The starting design is a helical minibinder of 82 residues, aimed at the small ribosomal subunit protein bS6 from Chloroflexota. It lays its fourth helix across the target's strands and a neighbouring loop, with helices 2 and 3 adding contacts at the edges.

Target sequence: MVSNYELIFIVHPSVSDEELAGEITKVSDLVAKLGGSTSEVTQWGRKKLAYPIKKSNEGNYVLAKIDLNPTKIGEFDSSLKMSNTVLRHLIVNPNN

Starting design: SEEDDASDAEGRRVVREMVGSPNGAEIERIFDKLDPDEKRQLARVILRLLRNEDMSEDQRAILVSIFLFVADRMPDFSLEDQ

Co-folded model of the target and the binder:
């Protein structure tokens, strides 16, 4: 059984715009590996951060909708935290 | 309730102050003045704003980064709120 989540992830500014597609694919592949699916990917572009994250004052924002079993959210979250290219992420249940 | 409305209004005022801040040190200063209940209300107000308010992508991005700042400093704040 899967639930619908919104994912926002912020990619390190050193990742070029050309390379960003590969990073999005890596995140989508991770969701698929956990039995879920990714849709409605929107690139917000490079934005200023309210406070520095990993010494960066900006990041490249990507929004996606994901369907994932709630029991896999912790594993997904942990995997994103271990990424060298994702500064931070936010997983939100839109119905809460 | 009227108490929830007043608390929401105070939370929105704090959010506006944080969004208008020139740097992360000022955001941290504002945050550190809040008691634990005010910090929890702040986090709930930010999420409500992100879900329900019409705003530019730039404004949303700033609010997301403020929420992440708050989440990092509230260890009891659960991962399901991410």
């Amino acid at each position: 059984m899967v639930s619908n989540y919104e994912l926002i992830f912020i990619v390190h500014p050193s990742v070029s715009d050309e390379e960003l597609a590969g990073e999005i694919t890596k995140v989508s592949d991770l969701v698929a590996k956990l039995g879920g699916s990714t849709s409605e990917v929107t690139q917000w572009g490079r934005k200023k951060l309210a406070y520095p994250i990993k010494k960066s004052n900006e990041g490249n924002y990507v929004l996606a909708k994901i369907d994932l079993n709630p029991t896999k959210i912790g594993e997904f979250d942990s995997s994103l935290k271990m990424s060298n290219t994702v500064l931070r992420h936010l997983i939100v249940n839109p119905n809460n | 309730s009227e108490e929830d409305d007043a608390s929401d209004a105070e939370g929105r005022r704090v959010v506006r102050e944080m969004v208008g801040s020139p740097n992360g040190a000022e955001i941290e200063r504002i945050f550190d003045k809040l008691d634990p209940d005010e910090k929890r209300q702040l986090a709930r107000v930010i999420l409500r704003l992100l879900r329900n308010e019409d705003m530019s992508e730039d404004q949303r991005a700033i609010l997301v980064s403020i929420f992440l700042f708050v989440a990092d400093r509230m260890p009891d704040f659960s991962l399901e709120d991410q």

Every structure here is computed, and the effect of each replacement is inferred from a prediction of the interface, with nothing measured. Each step modifies the template, meaning the best design so far.

The first step puts proline in place of Leu79, a residue in the binder's tail that only grazes the target's Ile91. The modelled interface improves, and Pro79 joins the template. The proline rests against the target's Leu90, and its ring, which restricts the backbone, may help hold the tail beside that strand.

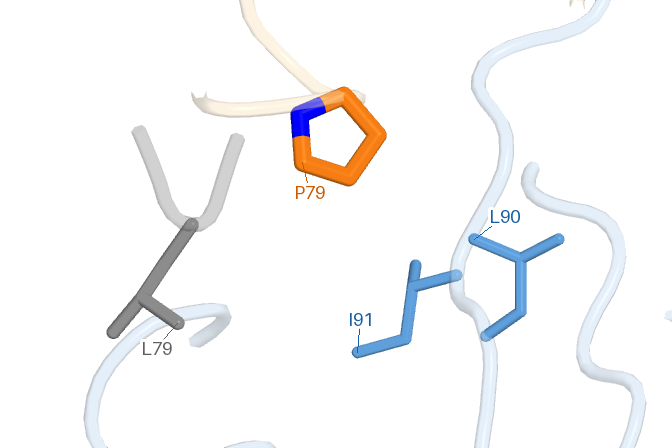
Proline in place of Leu79 near the target's Leu90 and Ile91, with the old binder laid onto the new pose (old side chain gray, new one orange, target residues blue). In every panel, a dashed line is a polar contact in that particular model; the description keeps to bonds found in a majority of the models.

Next come threonine in place of Leu50, which brushes the target's Leu90, and leucine in place of Ala61. That alanine nestles among the target's Trp44, Lys47 and Tyr61, and its backbone hydrogen-bonds to the tyrosine. Predicted affinity decreases sharply, so the template stays. The variant has no reliable placement on the target. Leucine may be too big for the alanine's niche, though the threonine could also contribute.

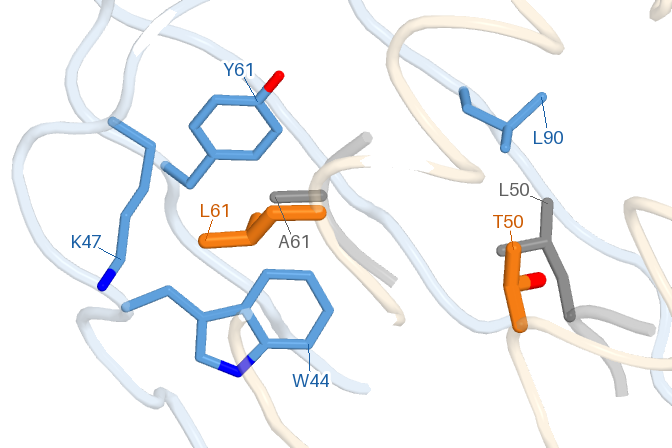
Leucine in place of Ala61 and threonine in place of Leu50, with the target's Trp44, Lys47, Tyr61 and Leu90.

Aspartate in place of Asn23 alters a binder loop that makes only glancing contact with the target's Ala50. The modelled interaction is essentially unchanged, and the replacement is not kept. Aspartate stays just as peripheral, which probably explains why the added charge matters so little.

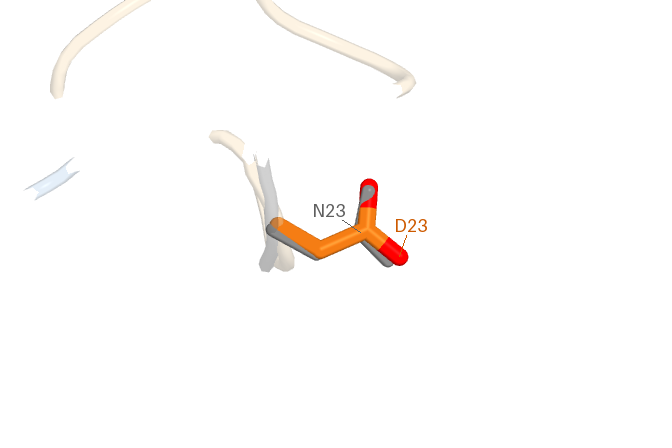
Aspartate in place of Asn23, with no target residue close enough to be drawn.

The following step tries tyrosine in place of Asp58, glutamine in place of Ala61 and isoleucine in place of Arg73. In the template, Asp58 forms a salt bridge with the target's Lys47, Ala61 fills its niche, and Arg73 skims the target's Tyr51. This variant underperforms badly in silico and is dropped. Its position on the target is too uncertain to read contacts from. Removing the charge pair and crowding the niche are both plausible causes.

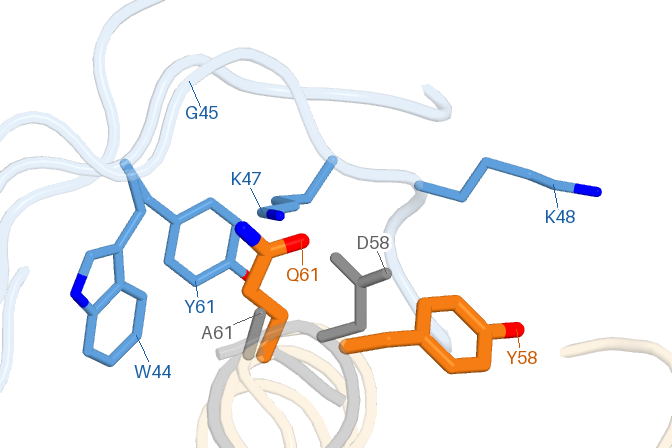
Glutamine in place of Ala61 and tyrosine in place of Asp58, laid onto the earlier design's pose near the target's Trp44, Lys47 and Tyr61.

Helix 4 then takes histidine in place of Ile66, which leans on the target's Ala50, and tyrosine in place of Ala71, which just reaches the target's Arg88. The modelled interface deteriorates greatly, and neither is retained. Tyr71 does settle against Arg88, and the binder's Arg60 finds a salt bridge with the target's Glu6. However, His66 hardly meets Ala50, and the binder's Ile27 loses it too. Poorer nonpolar cover of that loop may be the cost, or the bulky tyrosine may shift the helix.

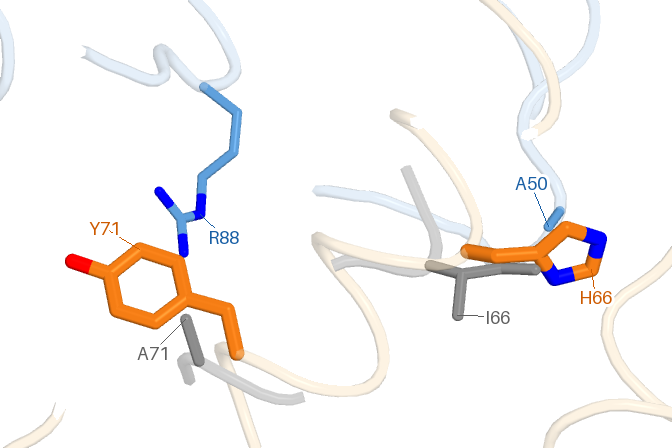
Histidine in place of Ile66 and tyrosine in place of Ala71, with the target's Ala50 and Arg88.

Another step pairs glutamate in place of Asp58, the partner of the target's Lys47, with glutamine in place of Ile62, at the fringe of the target's Ala50. Predicted affinity holds about level, and the template stands. Glu58 preserves the salt bridge, suggesting that either acid can serve, while Gln62 makes no lasting contact. The binder's Ile27 again slips off Ala50, so that loss alone need not be costly.

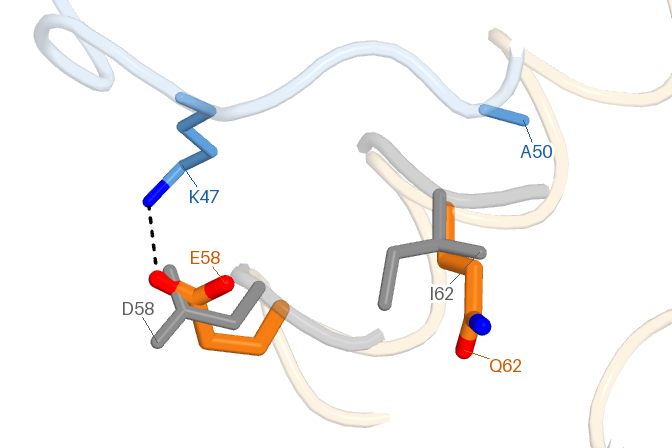
Glutamate in place of Asp58 and glutamine in place of Ile62, with the target's Lys47 and Ala50.

With tyrosine in place of Glu57, an aromatic ring takes over from an acid lying against the target's Trp44. The design performs about as well as the template in silico and is set aside. Tyr57 touches the target's Thr42 as well as Trp44, and the binder's Val64 also reaches the tryptophan. Added contact evidently does not guarantee a better prediction.

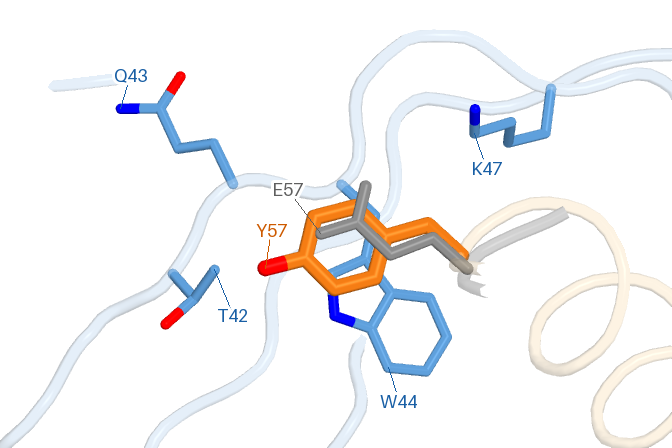
Tyrosine in place of Glu57, beside the target's Thr42, Gln43, Trp44 and Lys47.

Alanine in place of Ile66 shortens a side chain that rests on the target's Ala50. This is expected to hurt, so isoleucine stays. Ala66 scarcely reaches its partner. Since nothing else is replaced, the result points to a need for nonpolar bulk here, which also fits the earlier histidine variant.

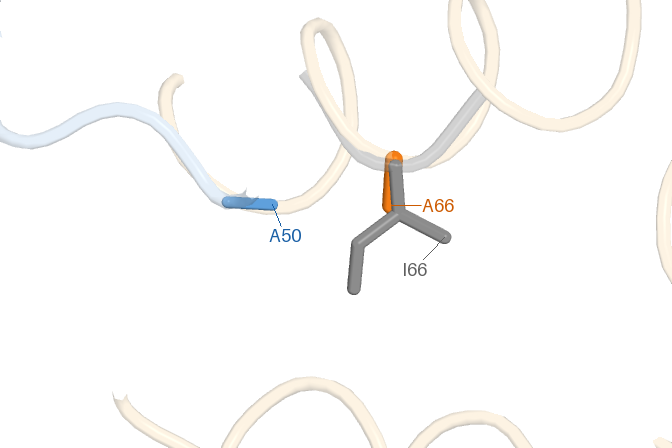
Alanine in place of Ile66, next to the target's Ala50.

The next step combines leucine in place of Ile27, another neighbour of the target's Ala50, with lysine in place of Arg51, which hydrogen-bonds to the backbone of the target's Asn93 and Asn96. The modelled interaction gets stronger, and both enter the template. Leu27 still covers Ala50, while Lys51 keeps the hydrogen bonds and also lies against the target's Val92. Lysine's slimmer tip may fit this stretch better, but the credit cannot be divided between the two.

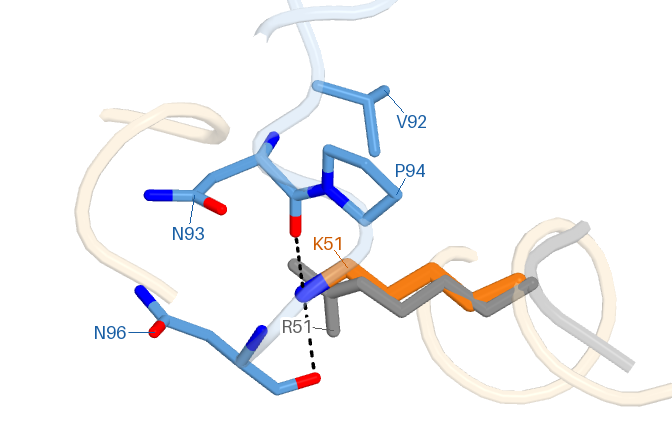
Lysine in place of Arg51, with the target's Val92, Asn93, Pro94 and Asn96.

Then come leucine in place of Phe67, leucine in place of Ala71 and asparagine in place of Gln82. The phenylalanine sits on the target's Leu90, the alanine grazes its Arg88, and the glutamine has a backbone hydrogen bond to its Asn96. Predicted affinity increases, and all three are carried forward. Leu67 stays on Leu90, Leu71 lightly touches Arg88 and Leu90, and Asn82 gives up the hydrogen bond. Elsewhere, the binder's Leu47 meets the target's Val92, and the binder's Glu80 gains a backbone hydrogen bond to Asn96. The trio may let helix 3 and the tail settle more closely.

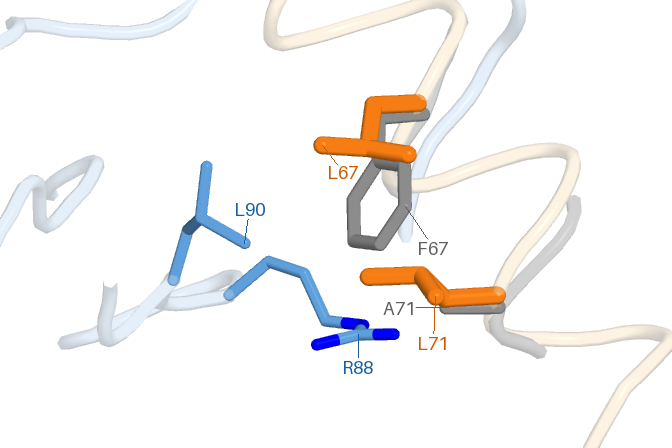
Leucine in place of both Phe67 and Ala71, with the target's Arg88 and Leu90.

Isoleucine in place of Leu50, at the margin of the target's Leu90, is tried with serine in place of Glu80. The glutamate lies against the target's Tyr5, Ile73 and Ile91, pairs backbone to backbone with Ile91, and hydrogen-bonds to Asn96. The modelled interface is neither better nor worse, leaving the template as it is. Ile50 remains marginal. Ser80 loses Ile73 and Asn96 but keeps Tyr5 and the pairing with Ile91, so the main chain may matter more here than the acid.

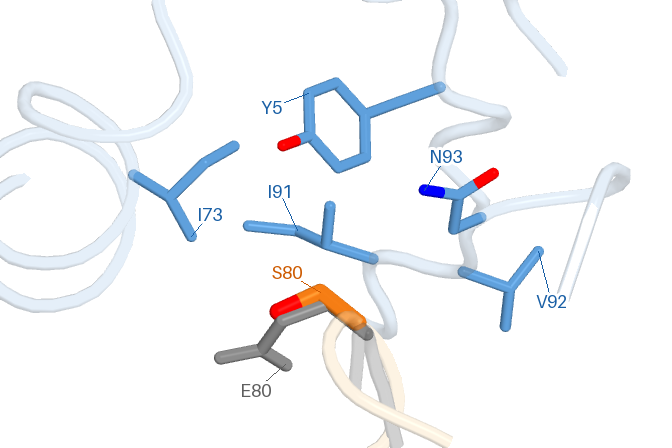
Serine in place of Glu80, among the target's Tyr5, Ile73, Ile91, Val92 and Asn93.

The following variant carries phenylalanine in place of Leu68, leucine in place of Glu80 and lysine in place of Asp81. Leu68 rests on the target's Arg88, Glu80 pairs with its Ile91, and Asp81 brushes its Asn96. Together they are expected to hurt, and none is adopted. Phe68 spreads over the target's Ile10, Tyr51, Arg88, His89 and Leu90, and Lys81 stays peripheral. But Leu80 lacks the backbone pairing, and the binder's Lys51 trades its hydrogen bond to the target's Asn93 for one to Pro94. Disturbing that edge may outweigh the ring's added contact.

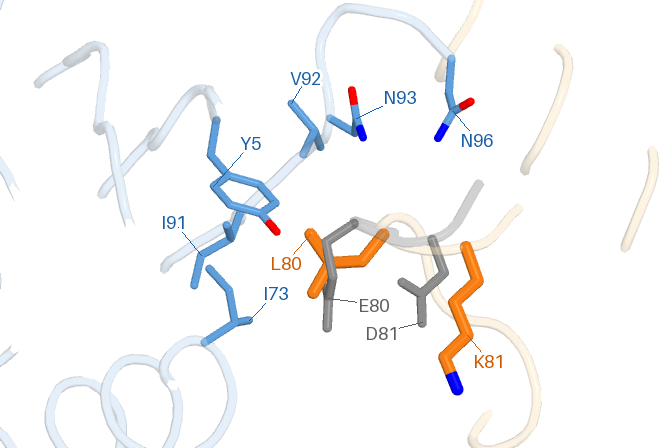
Leucine in place of Glu80 and lysine in place of Asp81, with the target's Tyr5, Ile73, Ile91, Val92, Asn93 and Asn96.

Leucine in place of Ala61, in the niche by the target's Trp44, now comes with valine in place of Leu67, which covers the target's Leu90. The modelled interaction gets much weaker, and the template is unchanged. Val67 still touches Leu90, but Leu61 loses Trp44 and the hydrogen bond to the target's Tyr61. The salt bridge from the binder's Asp58 also disappears. Every variant that enlarges Ala61 has fared very poorly, which suggests crowding, although each carries other replacements.

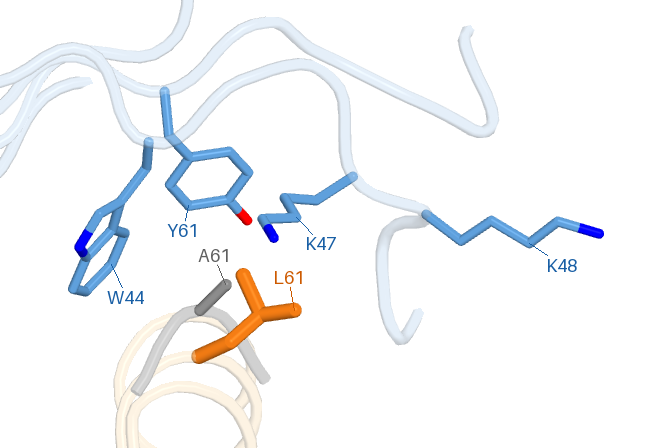
Leucine in place of Ala61, with the target's Trp44, Lys47, Lys48 and Tyr61.

Next is isoleucine in place of Glu57, on the target's Trp44, along with leucine in place of Met74, a loop residue with no regular target contact. The pair outperforms the template in silico and becomes part of it. Ile57 lies on Trp44, the binder's Val64 now reaches that ring too, and Leu74 stays off the interface. A branched nonpolar side chain may suit the tryptophan, but tyrosine brought similar contacts with no gain, so contacts alone do not explain this result.

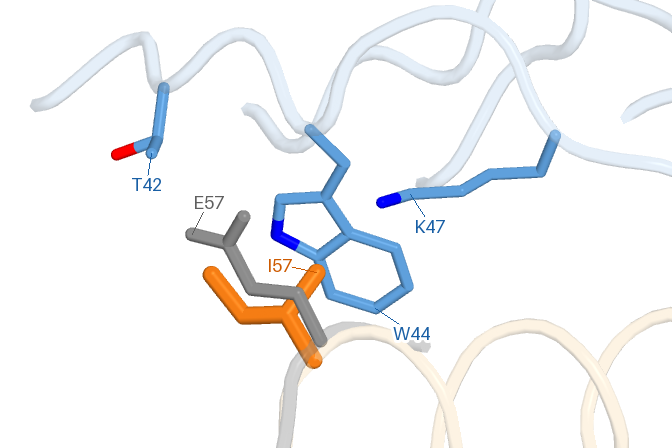
Isoleucine in place of Glu57, with the target's Thr42, Trp44 and Lys47.

Lysine in place of Arg60, which also lies on the target's Trp44, is combined with alanine in place of Asp81, at the edge of the target's Asn96. Predicted affinity hardly moves, and neither is kept. Lys60 stays on the tryptophan, and Ala81 adds a backbone hydrogen bond to Asn96 without evident benefit.

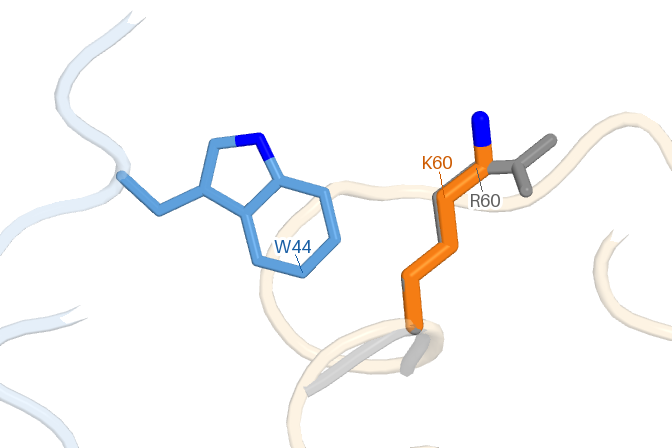
Lysine in place of Arg60, against the target's Trp44.

Lysine in place of Arg60 is then tried alone, at the same contact with the target's Trp44. The modelled interaction stays about the same, so arginine remains. Lysine keeps the contact, probably because either long, positively charged side chain can lie along an aromatic ring.

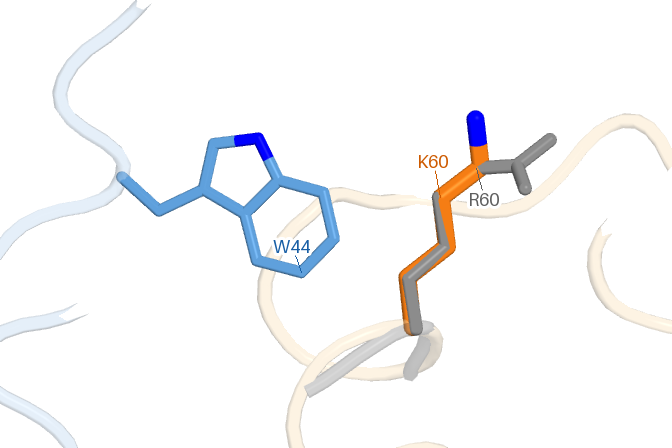
Lysine in place of Arg60 as a lone replacement, beside the target's Trp44.

The best design overall is the template that gained Ile57 and Leu74, and it also carries Leu27, Lys51, Leu67, Leu71, Pro79 and Asn82. It far outperforms the starting design in silico, and its interface is predicted with confidence.

Final design: SEEDDASDAEGRRVVREMVGSPNGAELERIFDKLDPDEKRQLARVILRLLKNEDMSIDQRAILVSILLFVLDRLPDFSPEDN

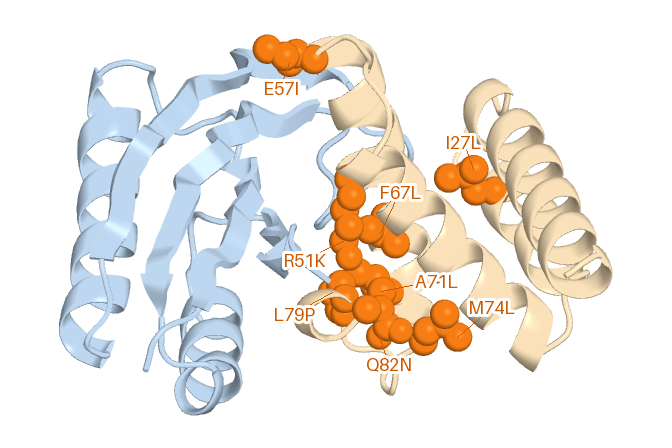
The whole final complex, with the target pale blue, the binder pale orange and the side chains that differ from the start as orange spheres.

For this target, the predictions favor a helix held close to the strands, with a small residue at binder position 61 and an acid at 58 facing the target's Lys47. Binder Ile57, Val64 and a long basic residue at 60 cover the target's Trp44. Leucines at 67 and 68 and proline at 79 gather around the target's Leu90, while binder Ser65, Phe69 and Asp72, which were never varied, engage the target's Ala50, Tyr51 and Arg88. At the edge, the favored design has Lys51 bonding to the backbone of the target's Asn93 and Asn96, and position 80 pairing with the target's Ile91.

The predictions argue against shrinking the binder's Ile66 and, less directly, against enlarging its Ala61 or disrupting the tail's backbone pairing. Large aromatic replacements touch more of the target, but no variant containing one is predicted to bind better than its template.